# Mutating a minibinder against an SCP2 domain protein

The target is an SCP2 domain-containing protein from Bacillaceae.

Target sequence: MIGYEMGVEHMPLFKDEQELYAILGGFFEEVAEREESKEMISSTEISEGYDAFVQYVFHQPEGKITWAEENGRLKVICGDHDLRPELVFEQTADVGHKFWLGKLDLQQALARQQIKVQGPLANALRVLPQLDAIYPAYREYLKKLGREDLLA

Starting binder sequence: SEEERRERAKKEAERLLKELREMEDKGSTEPSTLFLGPIKVEFEASPEVLKEAIEVLEEFLAAQ

The predicted pose of the binder on its target:
Amino acid sequence: MIGYEMGVEHMPLFKDEQELYAILGGFFEEVAEREESKEMISSTEISEGYDAFVQYVFHQPEGKITWAEENGRLKVICGDHDLRPELVFEQTADVGHKFWLGKLDLQQALARQQIKVQGPLANALRVLPQLDAIYPAYREYLKKLGREDLLA
Amino acid sequence: SEEERRERAKKEAERLLKELREMEDKGSTEPSTLFLGPIKVEFEASPEVLKEAIEVLEEFLAAQ
Repeated sequence: MIGYEMGVEHMPLFKDEQELYAILGGFFEEVAEREESKEMISSTEISEGYDAFVQYVFHQPEGKITWAEENGRLKVICGDHDLRPELVFEQTADVGHKFWLGKLDLQQALARQQIKVQGPLANALRVLPQLDAIYPAYREYLKKLGREDLLA
Repeated sequence: SEEERRERAKKEAERLLKELREMEDKGSTEPSTLFLGPIKVEFEASPEVLKEAIEVLEEFLAAQ
């Protein structure tokens, strides 16, 4: 049996690194401005030995977006850097997009290991309830950006 | 709804807690995998790592 699906096999939703940062980086910057994020940072410290909270490593296109801290606020850094994040989330950009839309299919994710996390298990578990809270904002952001084509 | 999200998070935390306690009872220190919905977490299941993770989930459940 031929080993691929009919049609366009896997067209990335984001054409290149520039578009990835414009869309997802912009979303993260908007999240960082929200009152909920400011309250979270005021009660949280990056552990000794680390320089950032979370780094997202994306593929197709390749890119990195990092949540760091500057002057008591979340700072979003797009691109390569020497910061040492506590947690690393690794996924394709399409998977990250679907995750923040709340549309990631569990069966598909398990079959393909679509999001990989590296870092202290306890820290990964602490983010679980917060991940559910932010994805409605992503849908609103895409509408405001005029990119309703990405809501499908 | 907010109540539905809380209930799902509570059930997920209870499922994870059971899984971590089973790992603890086996005494394994080998690399292990845990799934948080679509998220795969790879970790070394040392007694210290498991104890800390269990405490995080217990604290979360106690706050519900």

Every structure and outcome here reflects a prediction model's view of the interface, and none is a lab measurement.

## Round 1: P to L at position 38

Assuming the binder acquires P to L at position 38, the complex is predicted to be about as stable as before. In a binder loop, P38 rests against the target's F99 and L104. Leucine keeps L104, gives up F99 and reaches target L106 and A109, while binder L34 picks up target L121. Trading one hydrophobic contact for another seems to come out even. The starting design remains the template, the best design so far and the base for the next mutation.

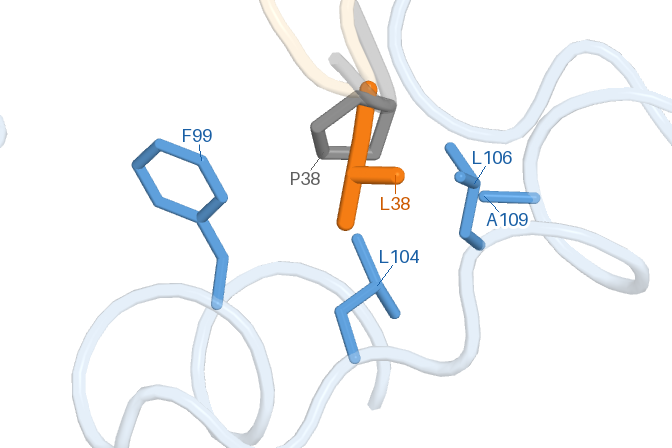
P to L at position 38, with the old side chain in gray, the new one in orange, and target F99, L104, L106 and A109 in blue. Only one of the repeated predictions is pictured each time, with dashes for its possible hydrogen bonds; the text counts only contacts that most of the models share.

## Round 2: G to E at position 37, A to L at position 53

Our model estimates that this pair greatly diminishes binding. In the template, loop residue G37 grazes target L106, and A53, on the binder's second helix, sits against target L121. The variant cannot be placed reliably on the target, so there are no new contacts to read. Leucine may crowd the helix, or the loop may need glycine's flexibility. Neither mutation is kept.

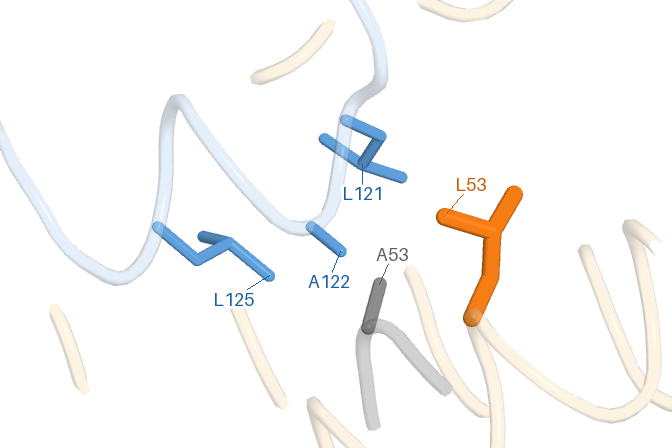
A to L at position 53, beside target L121, A122 and L125.

## Round 3: V to I at position 41

All told, the variant with V to I at position 41 is predicted to bind more strongly. On the binder's second strand, valine touches target V117. Isoleucine, one carbon larger, also reaches L121 and A124 on a target helix. Binder L34 and L36 gain contacts with target L121 and L128, respectively. The extra carbon probably fills hydrophobic space while preserving the branched shape that suits a strand. This variant becomes the template.

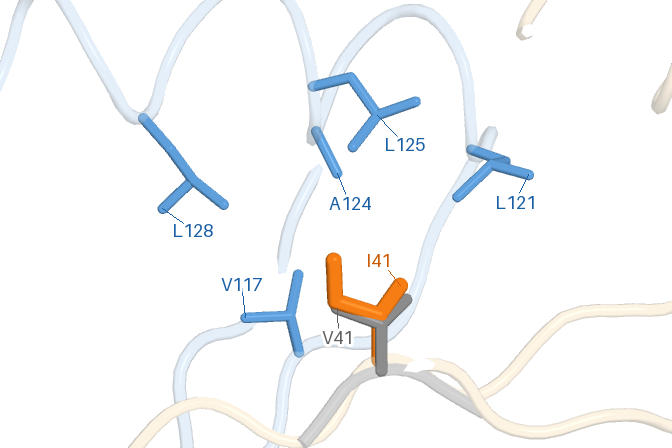
V to I at position 41, among target V117, L121, A124, L125 and L128.

## Round 4: R to K at position 21, I to V at position 41

The modeled complex suggests that these mutations loosen binding relative to the template. Position 21, on the binder's first helix, has no lasting contact with the target as either residue. Returning to valine at position 41 loses target L121 and A124, leaving V117. Given round 3, that reversal is the likely cause, and the template keeps I41.

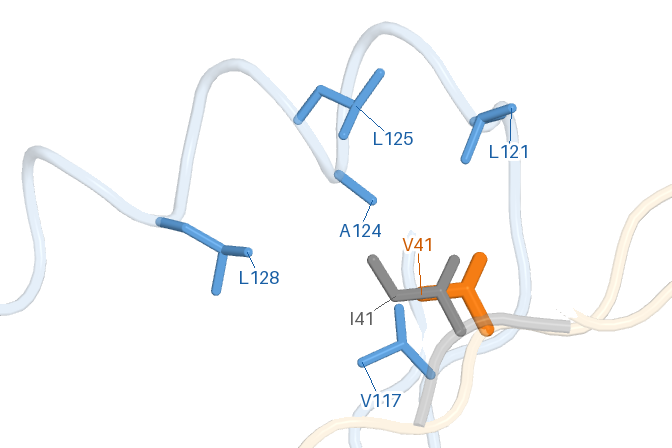
I to V at position 41, among target V117, L121, A124, L125 and L128.

## Round 5: E to I at position 52

The model suggests that E to I at position 52 leaves affinity far lower than before. Binder E52 lies on the second helix against target A122, and with isoleucine no convincing bound arrangement emerges. Isoleucine removes a charge and branches close to the backbone, which may suit this helix poorly, though the lost contact alone does not explain so large a drop. The template is unchanged.

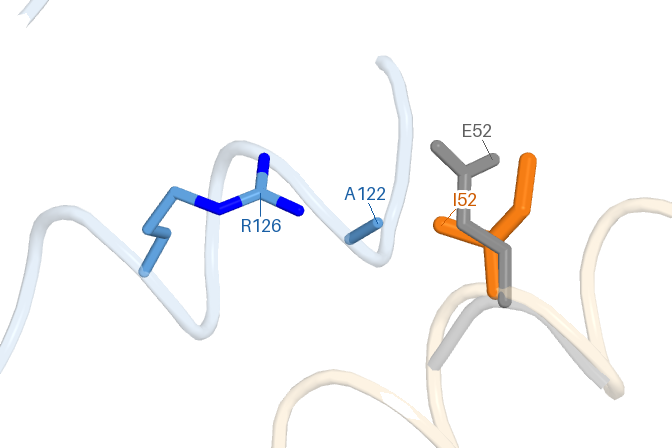
E to I at position 52, with the variant laid onto the template's pose near target A122 and R126.

## Round 6: L to V at position 34, A to D at position 53

If the binder takes on both mutations, the complex is expected to be less stable. Both positions still touch target L121, and D53 adds packing and a backbone hydrogen bond to target A122. Other gains include a salt bridge from binder E52 to target R126. However, binder L36 loses target L128, and binder V49 loses target L121. Placing a charge against a hydrophobic surface may cost more than the new bonds repay, although the shorter V34 could also contribute. The pair is dropped.

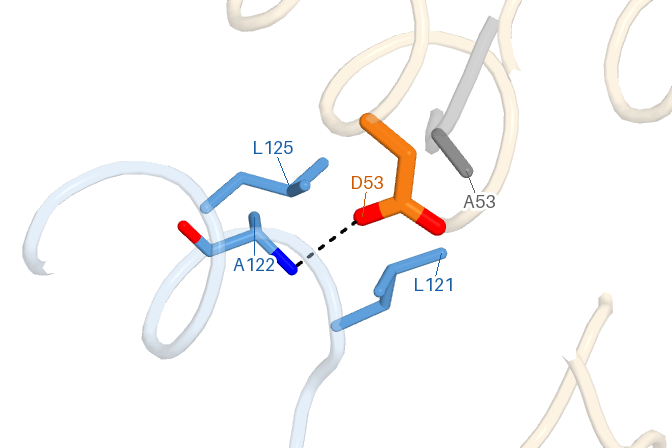
A to D at position 53, beside target L121, A122 and L125.

## Round 7: V to Y at position 56, F to E at position 60

Our model estimates that these second-helix mutations diminish binding. Binder V56 nestles against target A122, L125 and R126, and tyrosine loses A122. Binder F60 covers target P129, whereas glutamate finds no stable partner. Binder I41 also shifts from target V117 to L128. Losing the ring against proline is a plausible cost, but it cannot be separated from tyrosine's added bulk. The template stands.

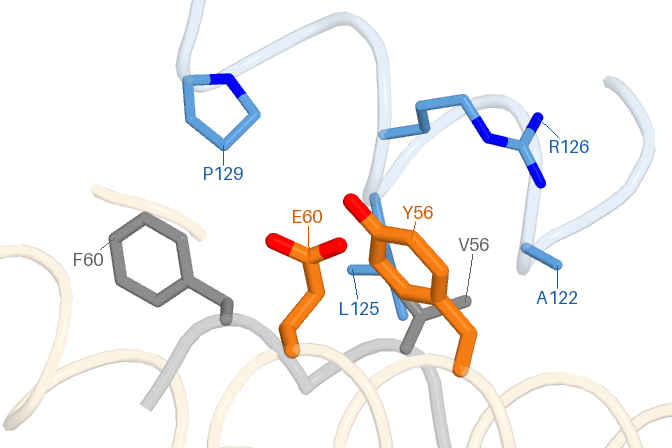
V to Y at position 56 and F to E at position 60, with target A122, L125, R126 and P129.

## Round 8: A to L at position 53, L to F at position 57

Overall, this double mutant is predicted to bind far more weakly. The template's A53 and L57, a helical turn apart, meet target L121 and L125, respectively. With both enlarged, the model finds no dependable pose. This face of the helix may lie too close to the target to accept more bulk, and both mutations are discarded.

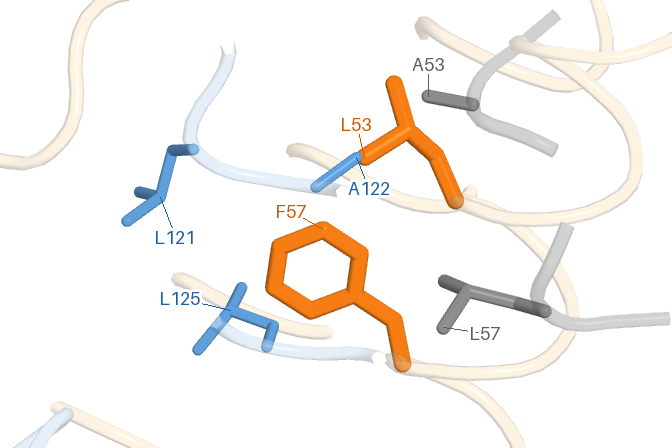
A to L at position 53 and L to F at position 57, facing target L121, A122 and L125.

## Round 9: G to Q at position 37, E to D at position 52

The modeled complex points to looser binding for this pair than for the template. Glutamine at binder position 37 only brushes target L106 and A109, as glycine does. Aspartate at position 52 keeps the negative charge but nearly loses touch with target A122. Together with round 5, this hints that glutamate's reach matters, though the loop mutation may share the blame. Neither carries forward.

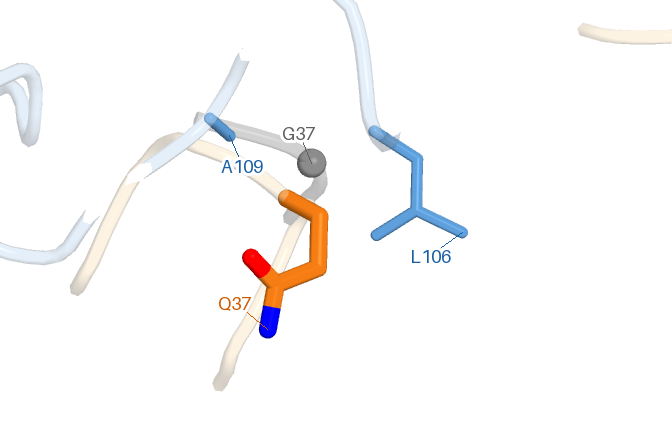
G to Q at position 37, near target L106 and A109.

## Round 10: E to L at position 42

The model suggests that E to L at position 42 lowers affinity. Binder E42 makes a backbone hydrogen bond with the backbone of target V117. Leucine retains it and adds one to target G119, so the contacts do not explain the decline. An added hydrogen bond does not guarantee a better design, and E42 stays.

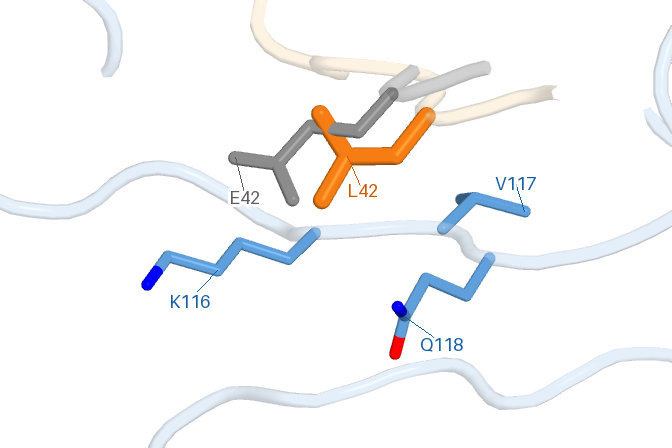
E to L at position 42, alongside target K116, V117 and Q118.

## Round 11: F to Y at position 35, I to M at position 41

Assuming the binder acquires both mutations, the complex is predicted to be more stable. Position 35, on the binder's first strand, has no persistent target contact before or after. Methionine at position 41 touches target V117, L121 and A124, just as isoleucine does. Its flexible chain might fit better, or tyrosine's hydroxyl might suit an exposed site, but the contacts do not settle it. The new template carries Y35 and M41.

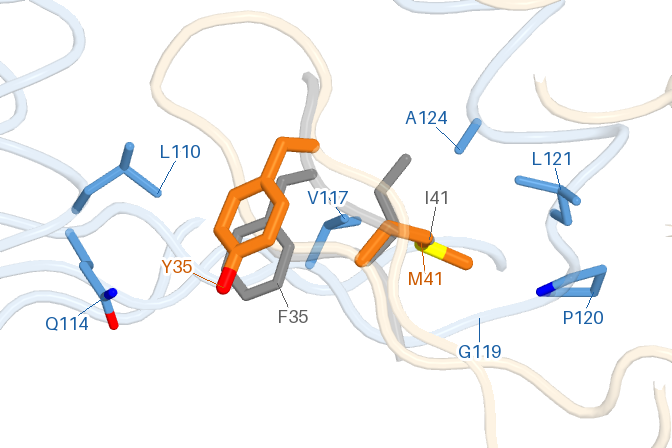
I to M at position 41 and F to Y at position 35, with target residues including L110, V117, L121 and A124.

## Round 12: L to F at position 34

Our model estimates that L to F at position 34 weakens binding. In this template, L34 on the first strand only skims target L121, while phenylalanine packs against it. The closer contact does not account for the result, though the ring could disturb the binder's own packing. The template retains L34.

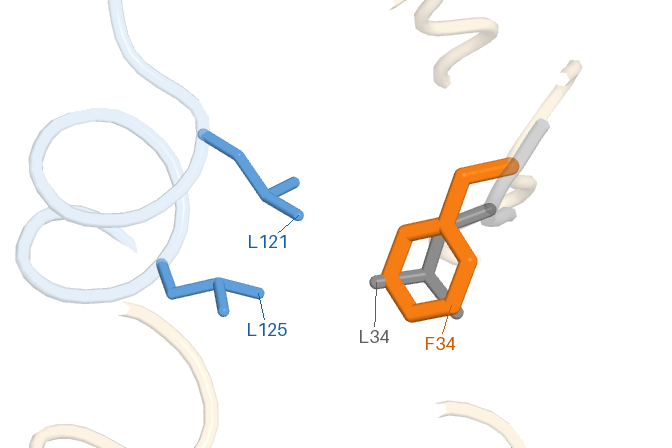
L to F at position 34, near target L121 and L125.

## Round 13: K to W at position 40, L to S at position 57

On balance, this variant is predicted to bind more weakly. Binder W40 preserves lysine's backbone hydrogen bonds with target I115 and V117, adds packing on target Q113 and K116, and hydrogen bonds to the Q113 backbone. Binder E52 also gains a salt bridge with target R126. Meanwhile, the small, polar S57 scarcely reaches target L125, which leucine covers. That hydrophobic loss may outweigh all the gains. Both mutations are set aside.

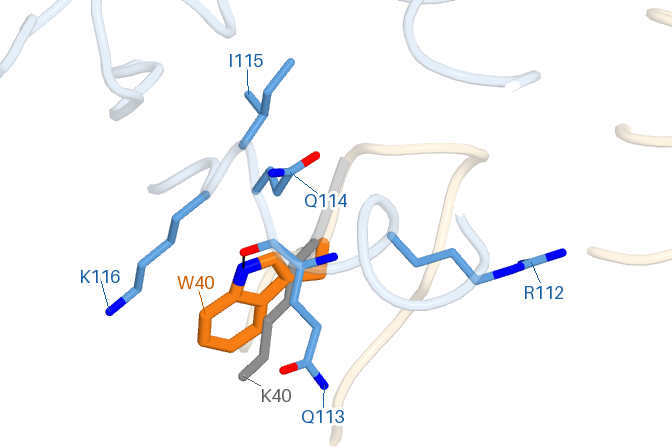
K to W at position 40, beside target R112 through K116.

## Round 14: G to S at position 37, L to N at position 57

Compared with the template, the modeling suggests much looser binding for this pair. Binder G37 has no regular target partner here, while L57 leans on target L125. The variant has no trustworthy placement. Polar asparagine is probably a poor match for that leucine, echoing round 13, but serine could also alter the loop. The template stays the same.

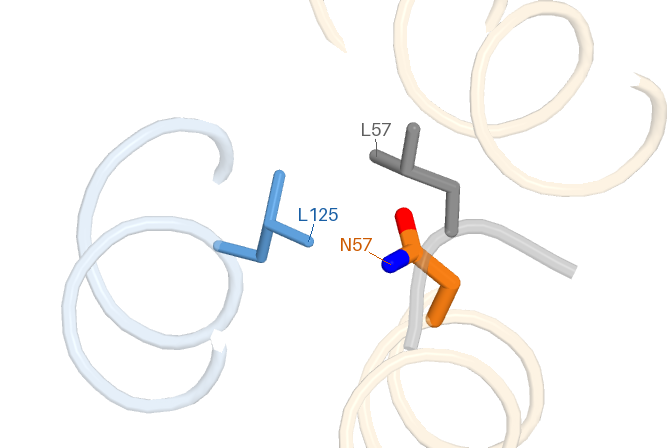
L to N at position 57, opposite target L125.

## Round 15: V to Y at position 56, L to F at position 57

The model suggests that these mutations leave affinity far lower. Binder V56 and L57 share target L125, with V56 also meeting A122 and R126. With aromatic rings at both positions, the binder's location becomes uncertain. Y56 still allows a defined complex in round 7, so F57 or the combined bulk may be the obstacle. Neither is adopted.

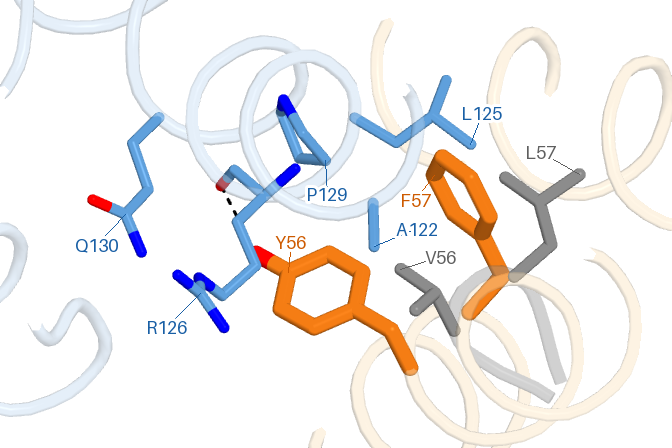
V to Y at position 56 and L to F at position 57, with target A122, L125, R126, P129 and Q130.

## Round 16: M to I at position 41, A to G at position 53

With these mutations in the binder, the complex is expected to be more stable. Binder I41 keeps target A124 but loses methionine's contacts with V117 and L121. G53 lightly touches target L121, A122 and L125, where alanine presses on L121. On the first helix, binder R5 gains target G102 and Y135, while binder E2 approaches the like-charged target D132.

Removing alanine's methyl group may let the binder settle at a different angle, although neither mutation is tested alone on this template. The variant becomes the template.

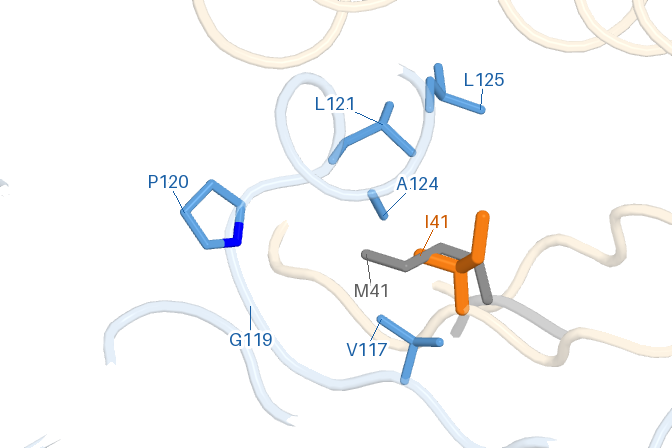
M to I at position 41, with target residues including V117, L121, A124 and L125.

## Round 17: G to W at position 37, G to M at position 53

Our model estimates that this pair sharply reduces binding. Binder G37 makes glancing contact with target L106, A111 and R112, as G53 does with target L121, A122 and L125. Replacing both glycines with large residues leaves no reliable complex. As in round 2, crowding at either site could be responsible. The template keeps both glycines.

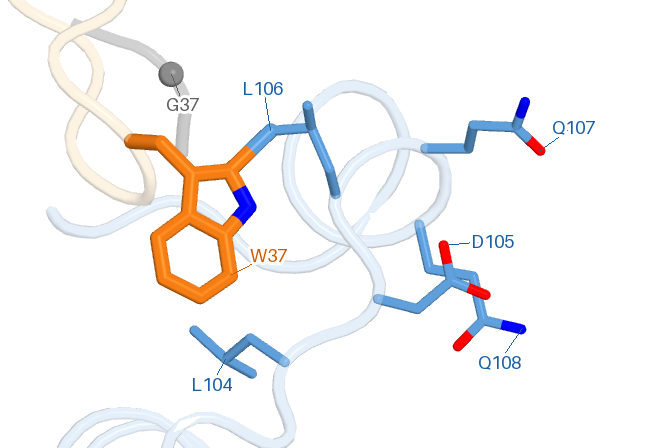
G to W at position 37, near target L104 through Q108.

## The final design

The best design is the template from round 16: SEEERRERAKKEAERLLKELREMEDKGSTEPSTLYLGPIKIEFEASPEVLKEGIEVLEEFLAAQ

It carries F to Y at position 35, V to I at position 41 and A to G at position 53. It is predicted to bind far better than the starting design, and its interface is modeled with confidence.

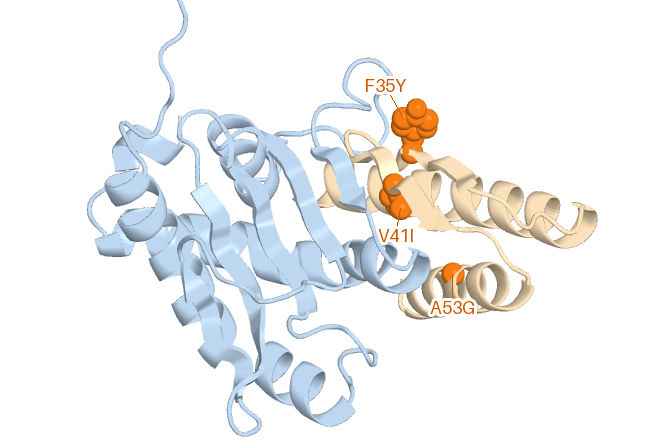
The final complex, with the target in pale blue, the binder in pale orange, and side chains that differ from the start as orange spheres.

## What this target wants from a binder

The predictions favor a strand that pairs with the target's own. Binder P38, K40 and E42 form backbone hydrogen bonds along target Q114, I115 and V117, while binder I39 packs against target F99, I115 and V117. Position 41 favors a hydrophobic residue larger than valine, with isoleucine the only single mutation to improve the design. On the first helix, binder R5 meets target Y135 and binder R6 forms a salt bridge with target D132, though neither is tested by mutation.

Against the target helix from L121 to P129, the predictions favor a close, mostly hydrophobic fit: binder L34, a tiny residue at position 53, medium aliphatic V56 and L57, and aromatic F60. They also favor keeping glutamate at positions 42 and 52.

The changes to avoid are bulk or charge at position 53, aromatic rings at 34, 56 or 57, polar residues at 57, and replacing G37. The preferences at 37, 53, 56, 57 and 60 come from paired mutations, so each remains an inference.